# Exploring a minibinder against bacterial DNA ligase

Our target was bacterial DNA ligase.

Target sequence: MFTGLPPIVINAEEIDSPFAGKTVVLTGSLSQMSRDDAKARLVELGAKVAGSVSKKTDLVIAGEAAGSKLAKAQELGIEVIDEAEMLRLLGS

Starting binder: SYRDQIALFPKMRRMIRRLERREPAALARIKRRYLRANREFMRDLRAAERLRGRVSPRRLEALRDQVAERHADAADDIETALIFLARQ

Here is the predicted structure of the unmutated complex.
């Protein structure tokens, strides 16, 4: 057993990602991964994933057949990207 | 967001009326999912409320937020299922 390894410290300020420090909402159906997998990846990259769109929301990721959350994002002027763009940003 | 979840089907009235004629069995299954999700939401909110005075106010708020978040996800999945069904 290696007991000399430094402790792992993770916080949003140490994550260099396009999602770091952002409040993100997922809506609609994703074709390339489950919504749970997408949420986990976004959290790893420093995002806070929320279930509701509000004025505090920084980004909405809209898959296929997105409904009222997408409409709310558009009403509030919140940035919206699709699954393809999310995947591109997750790969960077 | 609870009030928004209760209003889901009225906001989609025209689509639901069309689906009732075209795909009544599939719509009935989605309606049952919606009613179940609402019952589970209310059950979970009542369970969280029973912890008042037994956990900190901050912990209670966090628990209630988690319940609301799970229900918002379920409602979104149900809405997406309705939209897919309508497109067939």
């Amino acid at each position: 057993m290696f007991t000399g390894l430094p402790p792992i410290v993770i916080n949003a300020e140490e994550i260099d990602s396009p999602f770091a420090g952002k409040t993100v909402v997922l809506t609609g159906s994703l074709s390339q991964m489950s919504r749970d997998d997408a949420k986990a990846r976004l959290v790893e990259l420093g995002a806070k994933v929320a279930g509701s769109v509000s004025k505090k929301t920084d980004l909405v990721i809209a898959g296929e057949a997105a409904g009222s959350k997408l409409a709310k994002a558009q009403e509030l002027g919140i940035e919206v990207i699709d699954e393809a763009e999310m995947l591109r940003l997750l790969g960077s | 967001s609870y009030r928004d979840q209760i209003a889901l089907f009225p906001k989609m009235r025209r689509m639901i009326r069309r689906l009732e004629r075209r795909e009544p069995a599939a719509l009935a299954r989605i309606k049952r999912r919606y009613l179940r999700a609402n019952r589970e939401f209310m059950r979970d909110l009542r369970a969280a409320e029973r912890l008042r005075g037994r956990v900190s106010p901050r912990r209670l708020e966090a628990l209630r937020d988690q319940v609301a978040e799970r229900h918002a996800d379920a409602a979104d999945d149900i809405e997406t299922a309705l939209i897919f069904l309508a497109r067939q």

Every structure and outcome here was computed, by comparing predicted interfaces, and none was measured.

## 1. Positions 10 and 48

The first variant put arginine in place of Pro10 and valine in place of Ala48, and was predicted to boost binding. Neither position, in binder helices 1 and 2 respectively, steadily touched the target before or after, but binder Lys11 gained a hydrogen bond to target Ser68. Removing a proline may have steadied helix 1, though we cannot credit either substitution alone. Both entered the working design.

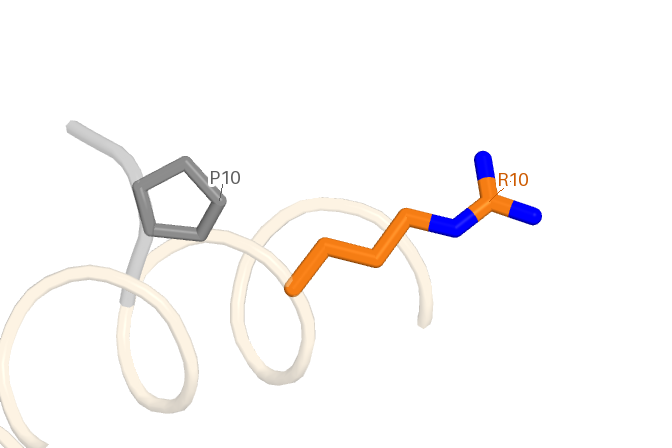
Arginine (orange) in place of Pro10 (gray, overlaid), with no target residues, otherwise blue, near enough to draw. Throughout, dashed lines are the polar contacts of just the one model drawn; the discussion ignores those that don't recur across predictions.

## 2. Positions 73 and 80

Asparagine in place of Asp73, with glutamate in place of Thr80, brought a large predicted loss. On binder helix 3, Asp73 had formed salt bridges with target Arg35 and Lys39, while Thr80 had nestled against target Gly28, Ser29 and Ala65, hydrogen-bonding to the Ala65 backbone. The variant could not be placed reliably, so we can only suspect the lost charge at 73, the added charge at 80, or both.

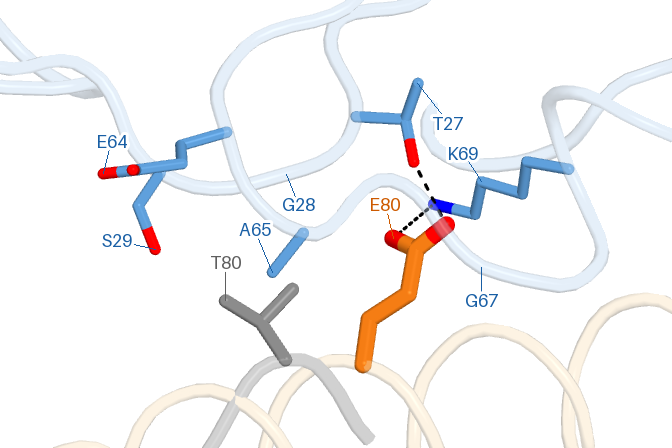
Glutamate in place of Thr80, with target residues including Gly28, Ser29, Glu64 and Ala65.

## 3. Positions 11 and 73

With arginine in place of Lys11 and glutamate in place of Asp73, we had a poorer predicted binder. Arg11 kept the hydrogen bond to target Ser68. Glu73 still paired with target Lys39, but merely rested against Arg35 and came close to the target's negative Asp36. The longer acid may have delivered its charge to a less favorable spot.

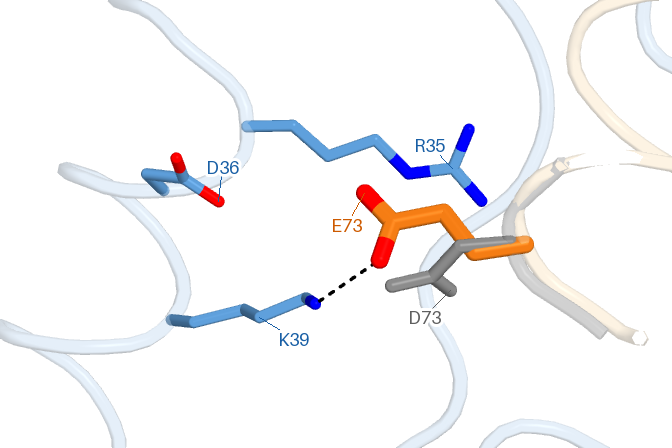
Glutamate in place of Asp73, with target Arg35, Asp36 and Lys39.

## 4. Positions 11 and 73 again

Glutamine in place of Lys11 and isoleucine in place of Asp73 were together predicted to diminish binding. Gln11 only grazed target Ser68, and Ile73 traded the salt bridges for packing against target Gly51. Binder Thr80 also lost its hydrogen bond to target Ala65. A hydrophobic side chain probably served this positive patch poorly, although the glutamine may have contributed.

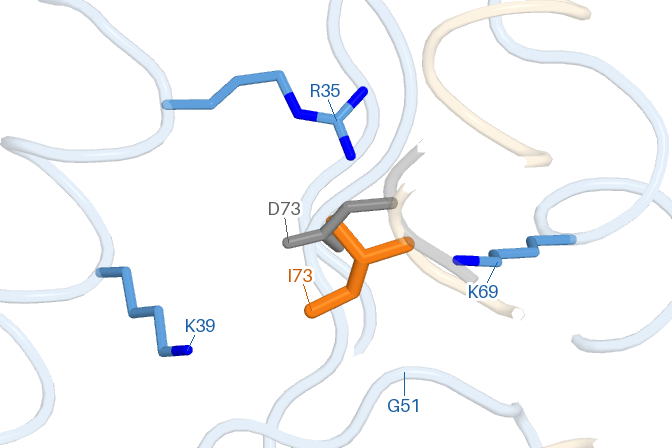
Isoleucine in place of Asp73, with target Arg35, Lys39, Gly51 and Lys69.

## 5. Positions 72 and 79

Next came valine in place of Ala72 and asparagine in place of Glu79, a pair predicted to destabilize the complex greatly. In helix 3, Ala72 had lain against target Gly51. Glu79 had touched target Gly67 and Ser68, hydrogen-bonding to the serine's backbone and side chain. No dependable pose emerged, but valine may have been too bulky, or asparagine too short.

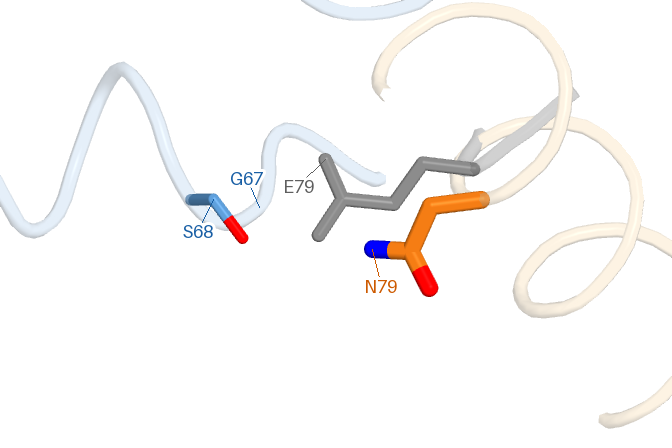
Asparagine in place of Glu79, overlaid on the earlier pose beside target Gly67 and Ser68.

## 6. Position 80

Isoleucine in place of Thr80 left predicted binding about the same. Of threonine's contacts, it kept only the packing on target Gly28, and binder Asp76 lost its hydrogen bond to that glycine's backbone. Apparently an uncharged, similarly branched side chain could manage without the hydrogen bond to target Ala65. The working design kept threonine.

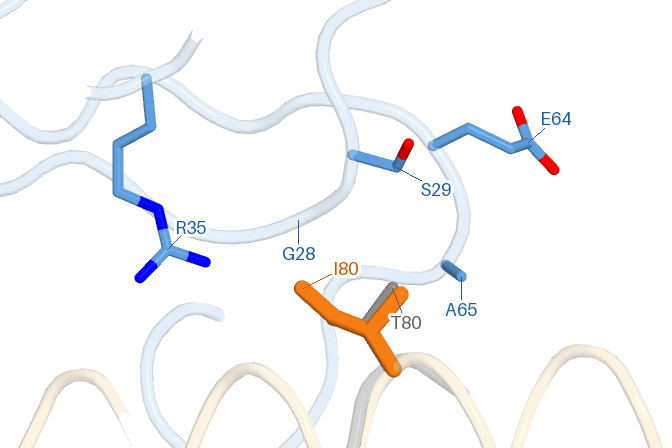
Isoleucine in place of Thr80, with target Gly28, Ser29, Arg35, Glu64 and Ala65.

## 7. Positions 83 and 87

Valine in place of Ile83 and methionine in place of Arg87, near the end of helix 3, made a much poorer predicted binder. Val83 still touched target Ala65, but Met87 could not replace arginine's salt bridge to target Glu64, and binder Thr80 lost its hydrogen bond. The missing charge pair plausibly explained part of the drop.

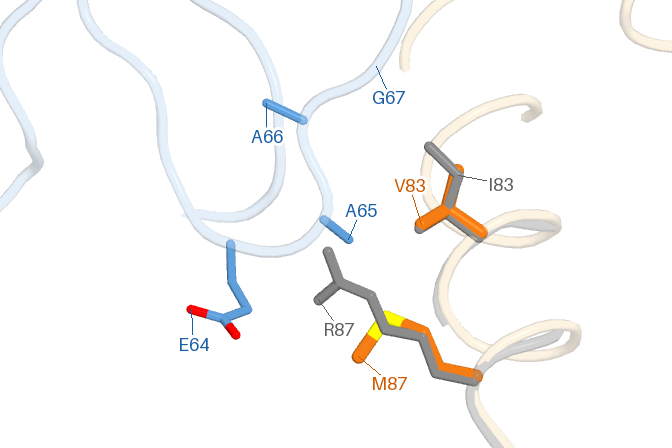
Valine in place of Ile83 and methionine in place of Arg87, with target Glu64 through Gly67.

## 8. Position 27

Valine in place of Leu27 was predicted to stabilize the complex substantially. Neither side chain at this helix 2 position made lasting contact with the target, yet binder Asp73 picked up a salt bridge to target Lys69, one also seen in the starting design. Perhaps the binder's helices settled differently; the contacts alone hardly explained so large an effect. Val27 joined the working design.

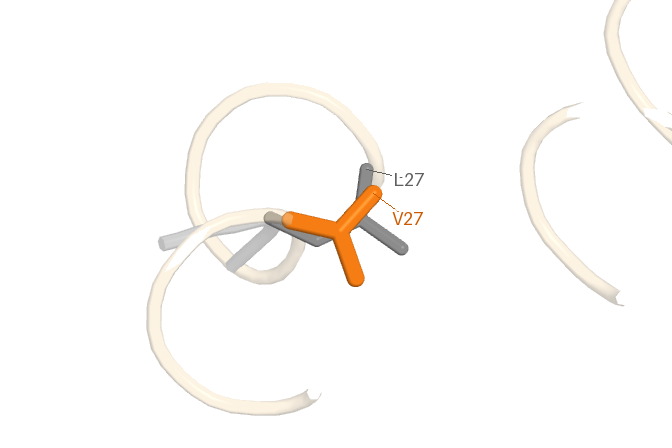
Valine in place of Leu27, with no target residue close enough to show.

## 9. Position 84

Leucine in place of Phe84 made little predicted difference. From helix 3, the ring had covered target Ser29, Glu64 and Ala65, whereas leucine reached only Ala65. That broader coverage seemed dispensable, though phenylalanine stayed.

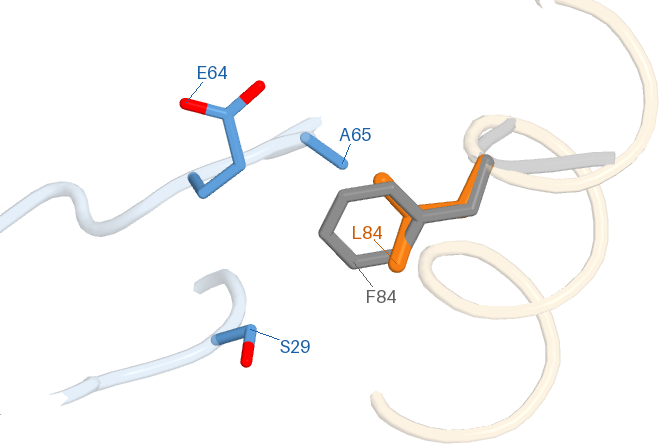
Leucine in place of Phe84, with target Ser29, Glu64 and Ala65.

## 10. Position 87

Putting phenylalanine in place of Arg87 gave a predicted loss. The salt bridge to target Glu64 vanished, and the ring found no steady partner on the target. Because this substitution came alone, it gave us clearer evidence that a positive charge helped here.

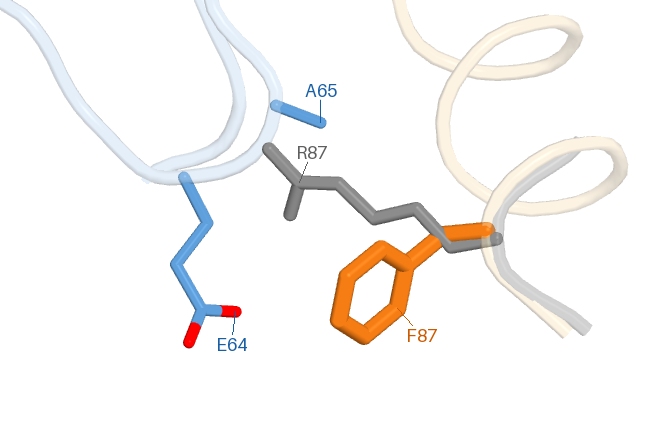
Phenylalanine in place of Arg87, with target Glu64 and Ala65.

## 11. Positions 12 and 23

With leucine in place of Met12 and serine in place of Glu23, predicted binding was essentially unchanged. These positions, in helix 1 and a loop respectively, had no stable target contact in either design. Neither substitution was carried forward.

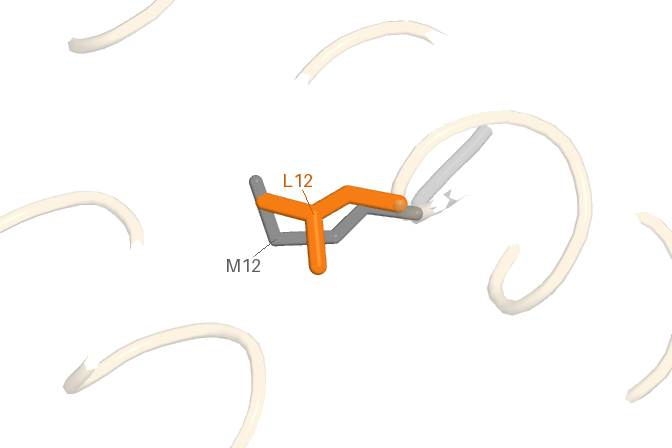
Leucine in place of Met12, with no target residue within drawing range.

## 12. Position 76

Alanine in place of Asp76 was predicted to diminish binding sharply. Consider what this helix 3 aspartate had done on the target: it hydrogen-bonded to Thr27 and the Gly28 backbone, leaned on Thr27 and Lys69, and formed a salt bridge with Arg35. A methyl group offers none of that polar chemistry, which may be why the variant had no trustworthy pose.

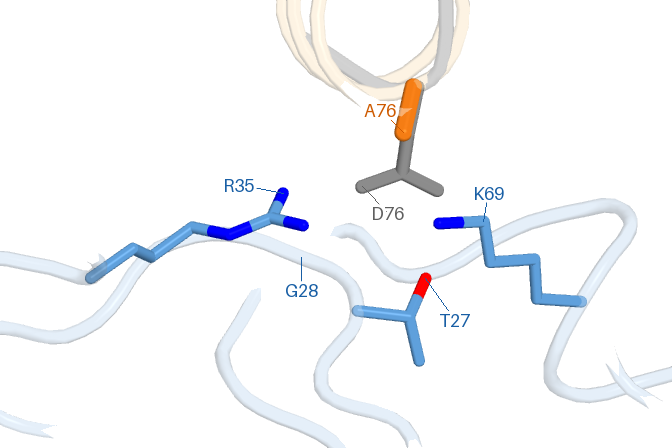
Alanine in place of Asp76, overlaid on the earlier pose with target Thr27, Gly28, Arg35 and Lys69.

## 13. Position 77

One residue along, tyrosine in place of Asp77 was predicted to destabilize the complex. The salt bridge to target Arg35 disappeared, and tyrosine made no consistent target contact. Binder Thr80 gained packing against target Ser29, apparently too little to offset the missing charge.

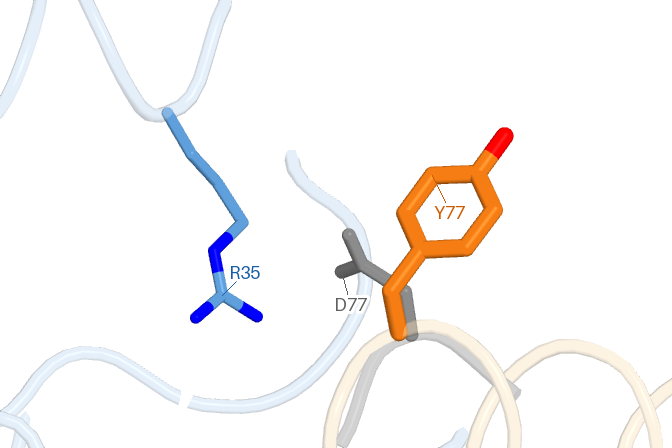
Tyrosine in place of Asp77, with target Arg35.

## 14. Position 72

Glutamate in place of Ala72 produced a large predicted loss. It still touched target Gly51, but the binder shifted. Binder Glu69 lost a hydrogen bond to target Ser52, and binder Asp73 lost its salt bridges to target Arg35 and Lys69. The likely lesson was that this close approach left little room for a long side chain.

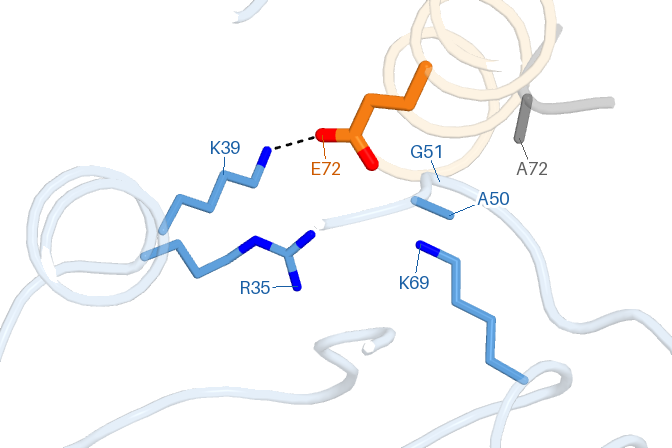
Glutamate in place of Ala72, with the old binder overlaid on the new pose near target Arg35, Lys39, Ala50, Gly51 and Lys69.

## 15. Positions 79 and 80

Combining leucine in place of Glu79 with glutamate in place of Thr80 yielded a far poorer predicted binder. Its pose was too uncertain to read. Leucine's side chain could not have reproduced the hydrogen bonds to target Ser68, and glutamate may have fitted badly against target Gly28 and Ala65. Both Glu80 variants fared alike, but each carried another substitution.

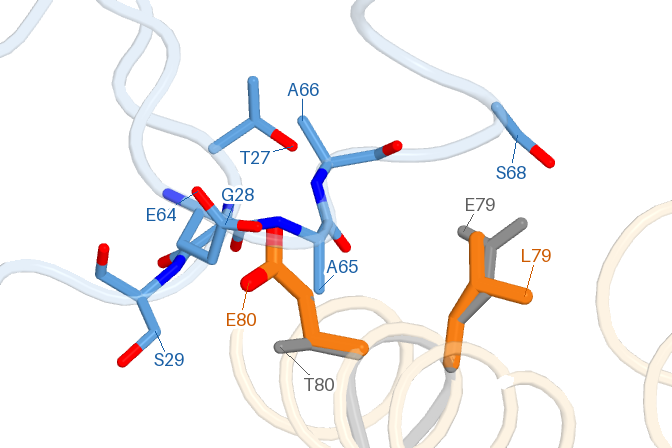
Leucine in place of Glu79 and glutamate in place of Thr80, overlaid on the earlier pose with target residues including Gly28, Ala65 and Ser68.

## 16. Position 69

Asparagine in place of binder Glu69 was predicted to be roughly neutral. This helix 3 position gave up packing on target Gly51 and a hydrogen bond to the Ser52 side chain, but still bonded to the backbone of both. Those backbone bonds may have sufficed, even without a charge. The working design retained glutamate.

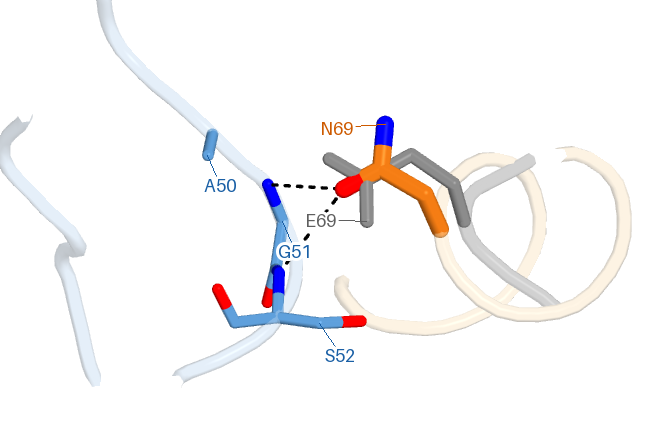
Asparagine in place of Glu69, with target Ala50, Gly51 and Ser52.

## 17. Positions 72 and 83

Proline in place of Ala72, alongside methionine in place of Ile83, was predicted to destabilize the complex severely. They kept their respective contacts with target Gly51 and Ala65, and Pro72 added a backbone hydrogen bond to target Lys69. However, binder Glu69 lost its hold on target Gly51, and binder Lys11 its bond to target Ser68. Proline may have distorted helix 3, though methionine's share remained unknown.

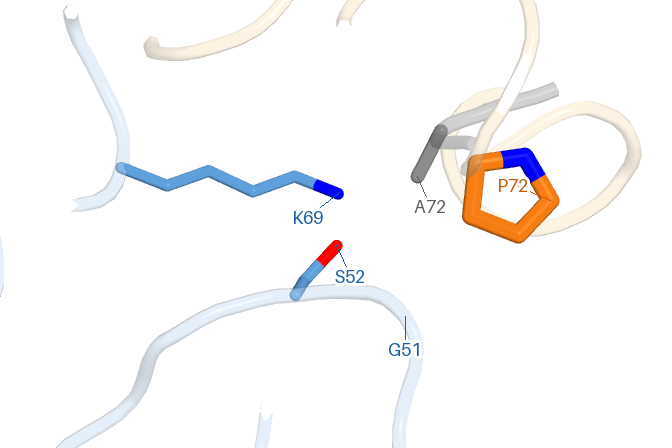
Proline in place of Ala72, with target Gly51, Ser52 and Lys69.

## What the predictions favored

The best design was variant 8, a far better predicted binder than the start. It carried arginine in place of Pro10, valine in place of Leu27 and valine in place of Ala48, none in steady contact with the target.

Final binder: SYRDQIALFRKMRRMIRRLERREPAAVARIKRRYLRANREFMRDLRAVERLRGRVSPRRLEALRDQVAERHADAADDIETALIFLARQ

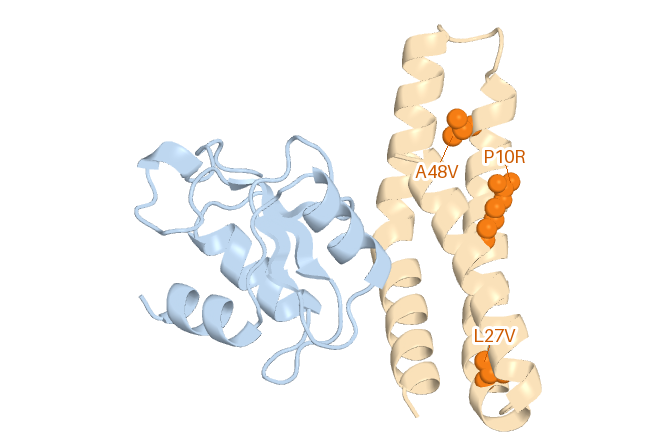
The final complex, with the target pale blue, the binder pale orange and the substituted side chains as orange spheres.

So what did this target want? The predictions favored an acidic face on binder helix 3, with Asp73, Asp76 and Asp77 meeting the positive patch of target Arg35, Lys39 and Lys69. They also favored a small alanine at 72 against target Gly51, and a positive Arg87 opposite target Glu64. Binder Glu79 and Lys11 hydrogen-bonded to target Ser68, though neither was changed alone, and binder Asp4 made an untested salt bridge to target Lys72.

Around target Ala65, the favored design offered uncharged packing from positions 80, 83 and 84. Isoleucine was tolerated at 80 and leucine at 84, as was a hydrogen-bonding asparagine at 69. The predictions argued against removing the acids at 76 and 77, neutralizing 87 or enlarging 72. Less certainly, since those substitutions came in pairs, they disfavored replacing Asp73, Glu79 or Ile83, or putting glutamate at 80. The predicted gains came from keeping the contact residues and adjusting the helices that supported them.